A phenylalanine on one of the target's helices offers a greasy ring for nonpolar side chains to gather around. It belongs to UDP-N-acetylglucosamine 4-epimerase from Bacteroidota, paired here with a 64-residue minibinder. Every structure and every verdict on binding comes from a computed interface, not a measurement.

The target: MTTQLLKNQRVLVTGGAGFIGSNLCESLLGDGNYVVCLDNFSTGKRENLSSFISNPSFTLIEGDIRNYDDCLKAVNGVDLVFHEAALGSVPRSINDPITTTDVNVGGFVRMLFAAKESGIKRFVYAASSSTYGDHPGLPKVEDLIGKPLSPYAITKYADELYADNFSKLYGIETIGLRYFNVFGRRQDPEGAYAAVIPKFVKLLLNHEQPVINGDGNHFACTQQLLRFGKRWPRPLPIRFSM

The starting binder: MEKIGEVDYEVKGKKYKLTVFKDGSRYIYVLTNEDGDPLLLLIYNKLLDPKEAAEIFAEIAPYL

A model of the two together, with the target as the first chain:
């Protein structure tokens, strides 16, 4: 299977002046996309944009996801959204749950609704495993140490509920991603993750496209997606030569 | 939430496991390495074919 890049797309990155967001902007620009960054610079840094701020395919919108008009401006003419804007600190959420909720839930819903109203088909957001608490078989993350639920975890769970609800109500495809940074595994793990995000989304998009066989008479390739409720068998190991 | 399947595979000599859970109308995919450490979690409203899911995650696993 050949990795295909997102190319020739107009992409909104919210929180694009943050560490992950700016690496994502740079990766998308390098792949031949037009990138819109929406950031209020509360935690984002202008220096993170310095290497591409003059790129003619890059547009900076200084705005706030808590302002619906800013969200509408940012999604104008956009093909898909990477929603990275959030307040990600568990300790901050304990000390200031109101602001954390306003940004992580209020801002999330405004951005998602602006995307839906603008006819955007796909909305990629940062998921959190912290929303699953003690569920057996799901990984837990260190940022939940000592607390099964924090205001931060609550806000991320609310985002998942809204994303699922919007997908059912309006047909917008929501894609939640959580990267786990295993200590000492990579020199620049967040930069590596930012490069992976566009590749992964493109692979998902290619899976959704119908494949027409050489006989030309059917949409049979899409029947694989209709196997709802069928349990996956435990497969034999699959090996890939890379 | 219900575990509905898993796929084991190997890329460049490293072993991985992809586990899939159903939670209402959505599916949760969890990629782990051979030590059980989580690498990536995906929340998606579609159930991918097991072979195609394994291929997608295998393509990105070396970068994780």
């Amino acid at each position: 299977m050949t990795t295909q890049l997102l190319k020739n797309q107009r992409v909104l990155v919210t929180g694009g002046a943050g560490f992950i967001g700016s690496n994502l902007c740079e990766s998308l620009l390098g792949d031949g996309n037009y990138v819109v960054c929406l950031d209020n610079f509360s935690t984002g840094k202008r220096e993170n944009l310095s290497s591409f701020i003059s790129n003619p395919s890059f547009t900076l919108i200084e705005g706030d996801i808590r302002n619906y008009d800013d969200c509408l401006k940012a999604v104008n003419g956009v093909d898909l959204v990477f929603h990275e804007a959030a307040l990600g600190s568990v300790p901050r959420s304990i000390n200031d749950p109101i602001t954390t909720t306003d940004v992580n839930v209020g801002g999330f819903v405004r951005m998602l609704f602006a995307a839906k109203e603008s006819g955007i088909k796909r909305f990629v957001y940062a998921a959190s495993s912290s929303t699953y608490g003690d569920h057996p078989g799901l990984p837990k993350v260190e940022d939940l140490i000592g607390k099964p639920l924090s205001p931060y975890a609550i806000t991320k769970y609310a985002d998942e509920l809204y994303a699922d609800n919007f997908s059912k109500l309006y047909g917008i495809e929501t894609i939640g991603l959580r990267y786990f940074n295993v200590f000492g595994r990579r020199q620049d793990p967040e930069g590596a993750y930012a490069a992976v995000i566009p590749k992964f989304v493109k692979l998902l998009l290619n899976h959704e496209q119908p494949v027409i066989n050489g006989d030309g008479n059917h949409f049979a390739c899409t029947q694989q997606l209709l196997r709802f409720g069928k349990r996956w068998p435990r497969p034999l190991p699959i090996r890939f030569s890379m | 939430m219900e575990k509905i399947g898993e796929v084991d595979y190997e890329v460049k000599g490293k072993k991985y496991k992809l586990t899939v859970f159903k939670d209402g109308s959505r599916y949760i995919y969890v990629l782990t390495n051979e030590d059980g450490d989580p690498l990536l979690l995906l929340i998606y409203n579609k159930l991918l074919d097991p072979k195609e899911a394994a291929e997608i995650f295998a393509e990105i696993a070396p970068y994780l």

That phenylalanine is F200. The binder's helix and fourth strand both touch it, and the strand also pairs with the target's backbone at G176, R178 and F180. Each trial makes substitutions in the parent, the best binder so far.

What happens with Y44N/L47W/F57V? The variant is predicted to bind far worse, and has no reliable pose. In the parent, strand residue Y44 hydrogen-bonds to the target's E173 and E208, loop residue L47 touches target W232, and helix residue F57 meets F200. Shrinking both aromatics probably leaves gaps.

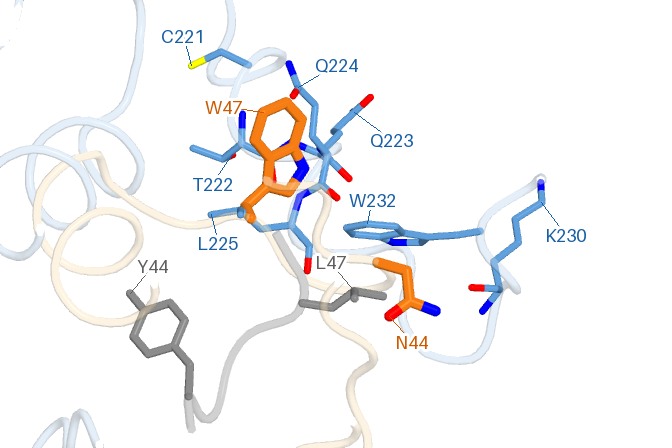
Y44N/L47W overlaid on the parent's pose, with old side chains gray, new ones orange and target residues, including Q224 and W232, blue. Dashes in these pictures mark polar contacts in a single prediction; a bond that most other predictions lack is treated as absent in the text.

How does R26A/L41F/A54S fare? It ranks far lower, with no dependable placement. Alanine removes the third strand's salt bridge to target E160, while phenylalanine may crowd the spot where L41 lies against target R178 and F180. Helix residue A54 has no regular partner to lose.

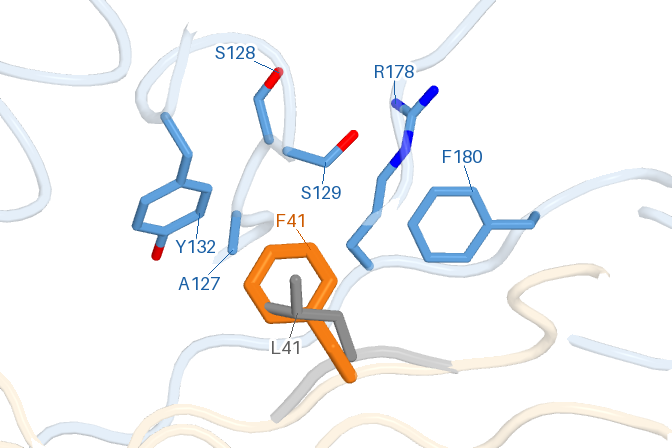
L41F overlaid on the parent's pose, near target Y132, R178 and F180.

And R26E/L39I/I43A? Predicted binding is much weaker, and the pose uncertain. Glutamate at 26 would face the target's acidic E160 and D164, suggesting repulsion. The other substitutions alter the paired strand, where alanine would give up I43's packing against E160.

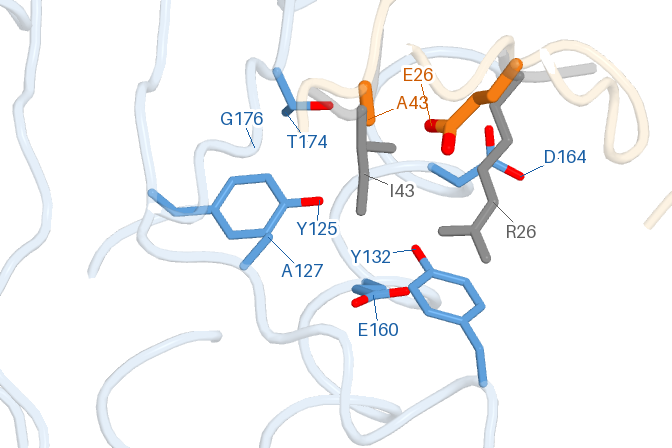
R26E/I43A overlaid on the parent's pose, near target E160, D164 and G176.

What does Y27F/L48F/I56V do? It is predicted to impair binding. Position 27 stays off the interface, and loop residue 48 still touches target L204. On the helix, valine retains target F200 and L203 but loses H207, so its shorter reach may contribute.

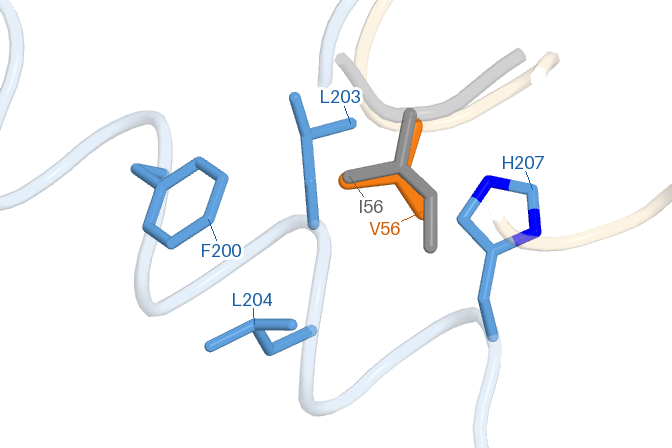
I56V beside target F200, L203, L204 and H207.

Where does Y27R/L40R/L42V land? It ranks lower, in a different pose. Fourth-strand positions 40 and 42 both leave target F200: arginine lies against target Y179 instead, and valine keeps only target L177. R27 finds no lasting partner. Lost nonpolar packing is a plausible cost.

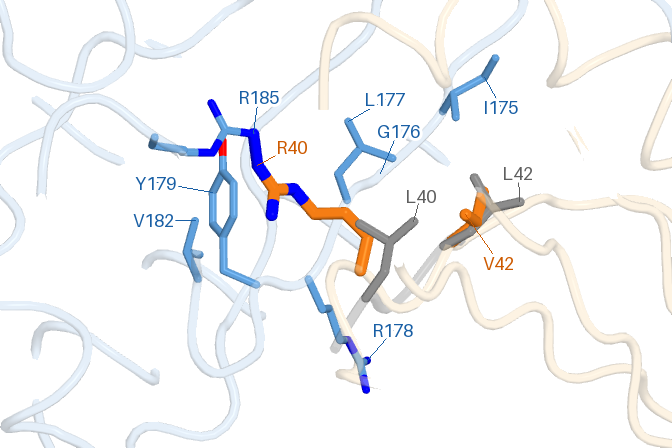
L40R/L42V beside target L177, R178 and Y179.

What comes of P38Y/I43R/E59L? The set is expected to hurt. The loop tyrosine adds target L144, and R43 forms a salt bridge with target D164. But the pose shifts, helix position 59 loses its hydrogen bond to target T3, and binder I60 leaves target V196. The gains apparently fail to offset the disturbance.

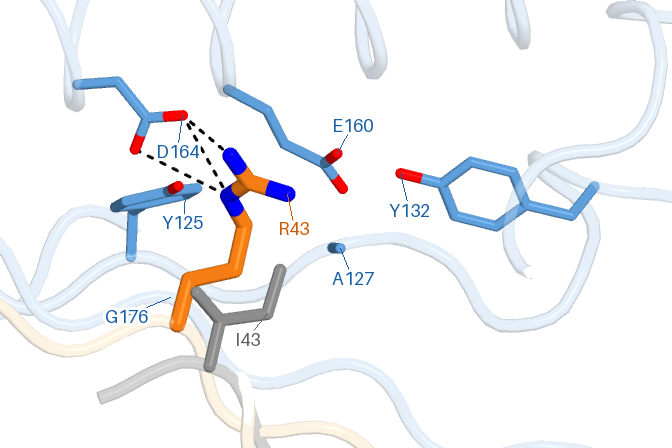
I43R beside target E160, D164 and G176.

How about G5Y/E10S/F57D? This variant is predicted to bind far more weakly and cannot be placed with confidence. The parent's G5 and E10, on the first strand, have little to do with the target. Suspicion falls on aspartate at 57, since burying a charge against target F200 would be costly.

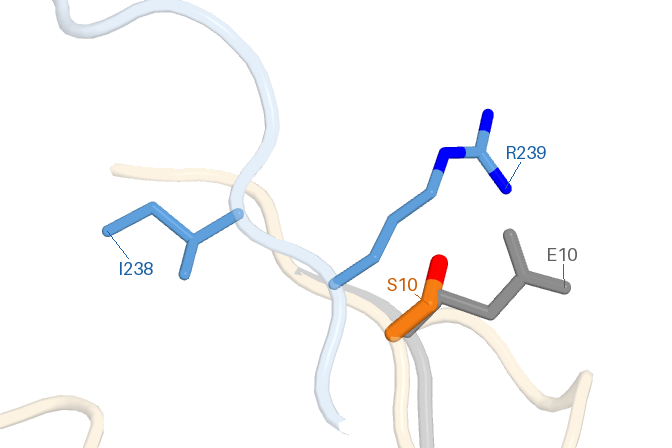
E10S overlaid on the parent's pose, near target I238 and R239.

Does I28M/P38D/E59Q change the ranking? It ranks far lower, with no trustworthy pose. Strand residue I28 only grazes target Y132 in the parent, and E59 bonds to target T3. P38 nestles against target P139 and F180, a nonpolar patch that probably suits aspartate poorly.

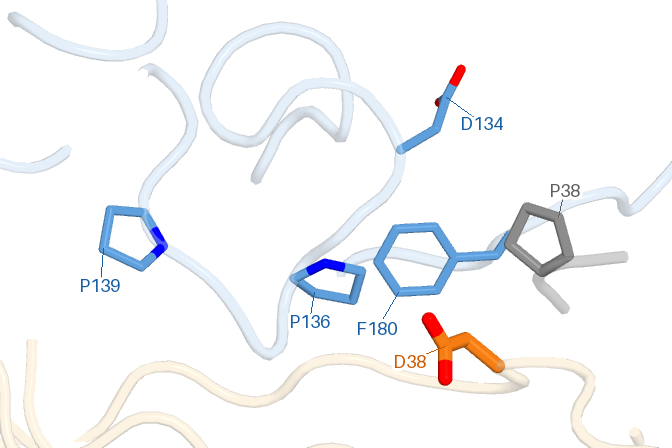
P38D near target P136, P139 and F180.

What follows from I28Y/Y29I/A58Y? It is predicted to bind worse. Y28 gains packing on target I145 and a hydrogen bond to target E160, while Y58 on the helix finds no stable contact. Binder positions 29 and 20 both lose target W232 as the pose moves, which may outweigh those gains.

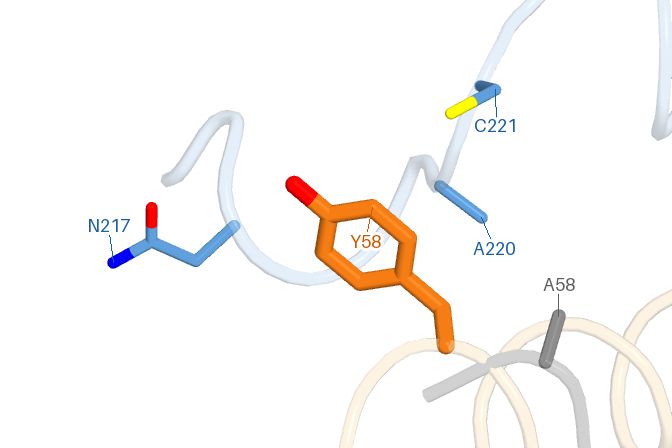
A58Y near target N217, A220 and C221, with the parent overlaid on the new pose.

What is the effect of E2K/F21Y/D49E? Predicted binding is essentially unchanged, so the starting binder remains the parent. Y21, on the second strand, gains a hydrogen bond to target E142, while K2 and E49 do not engage the target. A new hydrogen bond may merely replace one made with water.

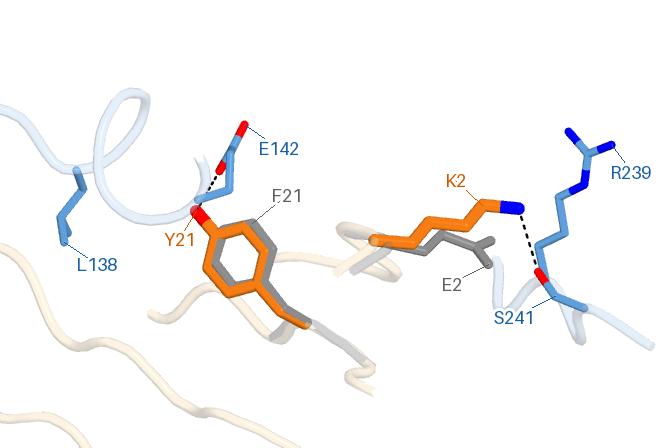
E2K/F21Y with target L138, E142, R239 and S241, the parent overlaid on the new pose.

How does R26Y/I43K/E59L compare? It is expected to hurt badly, and its pose is unresolved. Tyrosine cannot reproduce R26's salt bridge to target E160, and lysine at 43 apparently does not compensate. Leucine also lacks the polar group with which E59 reaches target T3.

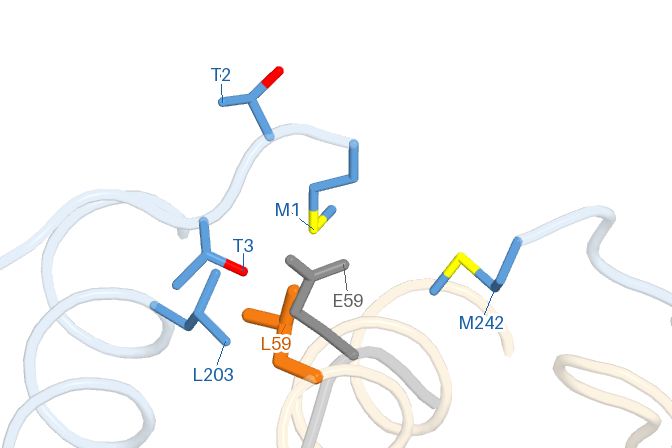
E59L overlaid on the parent's pose, near target T3 and L203.

And what of I4M/R26Q/L48W? It ranks far lower, without a convincing pose. First-strand I4 only brushes target W232 in the parent. Likelier causes are the loss of charge facing target E160, or a bulky tryptophan where L48 meets target L204.

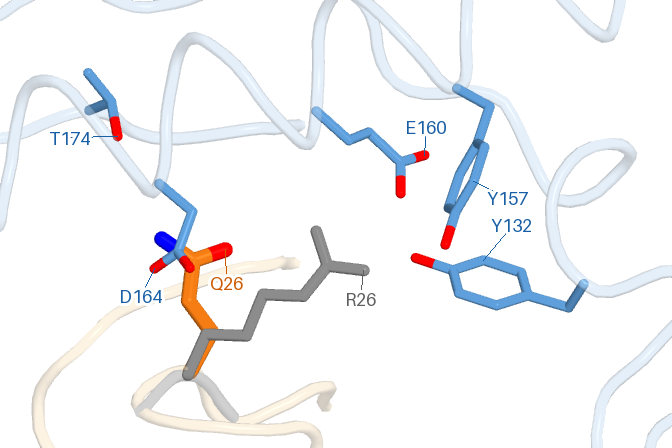
R26Q overlaid on the parent's pose, near target E160 and D164.

What happens with Y9F/K15R/Y44W? It is predicted to bind far more tightly, and becomes the parent. W44 keeps the hydrogen bond to target E173 and the packing on target I175 and L204, and now lies against E208 instead of bonding to it. First-strand F9 reaches target I238, R15 skims target P237, and in the shifted pose binder L40 gains target Y193. Broader aromatic packing may explain the gain, though no substitution is tested alone.

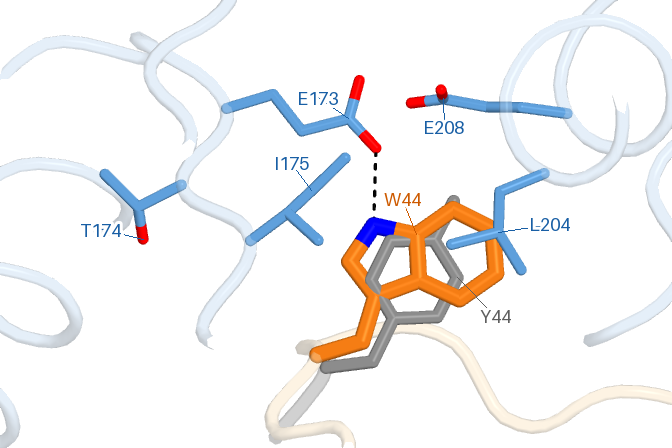
Y44W beside target E173, I175, L204 and E208.

Where does F21Y/L47Y/E59Q take this parent? It is predicted to improve binding, and all three substitutions are carried forward. Y21 rests on target V141. Q59 trades a salt bridge with target K199 for packing on target P235 and L236 and a hydrogen bond to L236's backbone. Position 47 and several binder strand residues release target W232, while binder D8 and E10 pair with the target's backbone at S241 and R239. This hold on the target's tail may be the benefit. F21Y and E59Q each appear in an earlier trial with no gain, so context seems to matter.

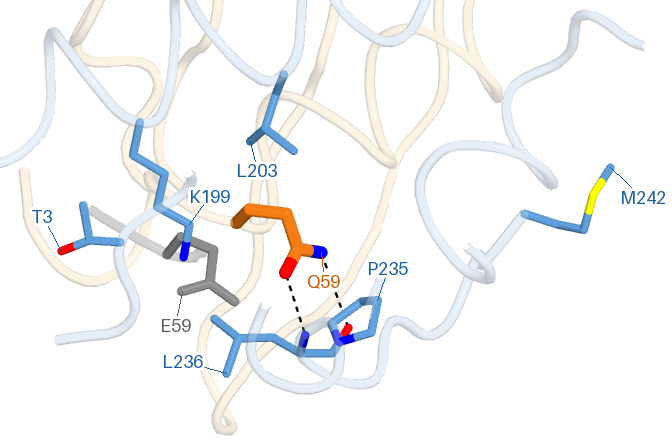
E59Q beside target K199, L203, P235 and L236.

How does K12R/E52D/A58I fare? It is predicted to bind far worse, so the parent stands. Loop position 12 loses target L236, and helix positions 52 and 58 lose a faint touch on target H207 and packing on target I238, respectively. Binder V7, F9 and V11 also let go of the tail, perhaps because isoleucine is too large for alanine's place. R26 regains a salt bridge with target E160, evidently not enough to compensate.

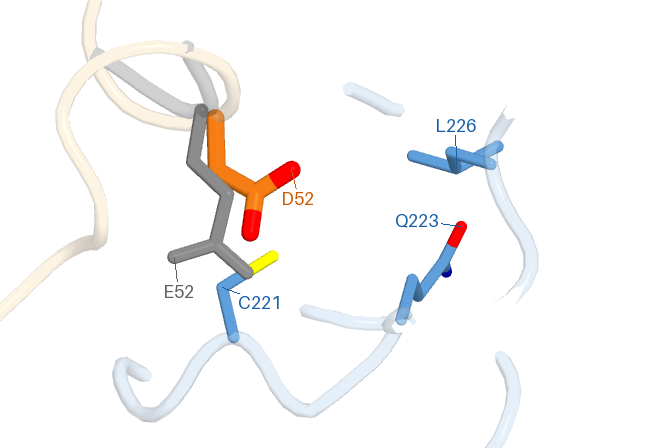
E52D near target C221, Q223 and L226, with the parent overlaid on the new pose.

The best design overall carries Y9F/K15R/F21Y/Y44W/L47Y/E59Q and ranks far higher than the start: MEKIGEVDFEVKGKRYKLTVYKDGSRYIYVLTNEDGDPLLLLIWNKYLDPKEAAEIFAQIAPYL

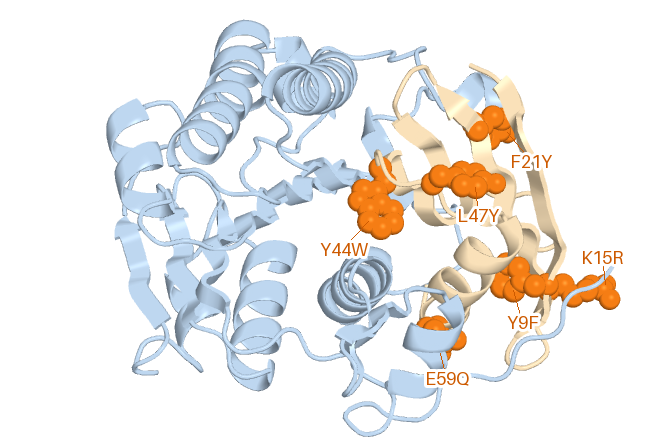
The final complex, with the target pale blue, the binder pale orange and side chains that differ from the start as orange spheres.

So what does this target want? Since substitutions come in groups, the lessons for single positions are inferences. The predictions favor a binder strand paired through L39, L41 and I43, with nonpolar L40, L42, I56, F57 and I60 covering the patch around target F200. They favor a large aromatic at 44 that can donate a hydrogen bond, and a hold on the target's tail through the first strand's backbone, F9, a small A58 and Q59. They disfavor shrinking or charging the side chains around F200, putting aspartate at 38 and adding bulk at 58. Arginine at 26, facing the target's acidic E160 and D164, looks worth keeping, as every variant that replaces it ranks far lower.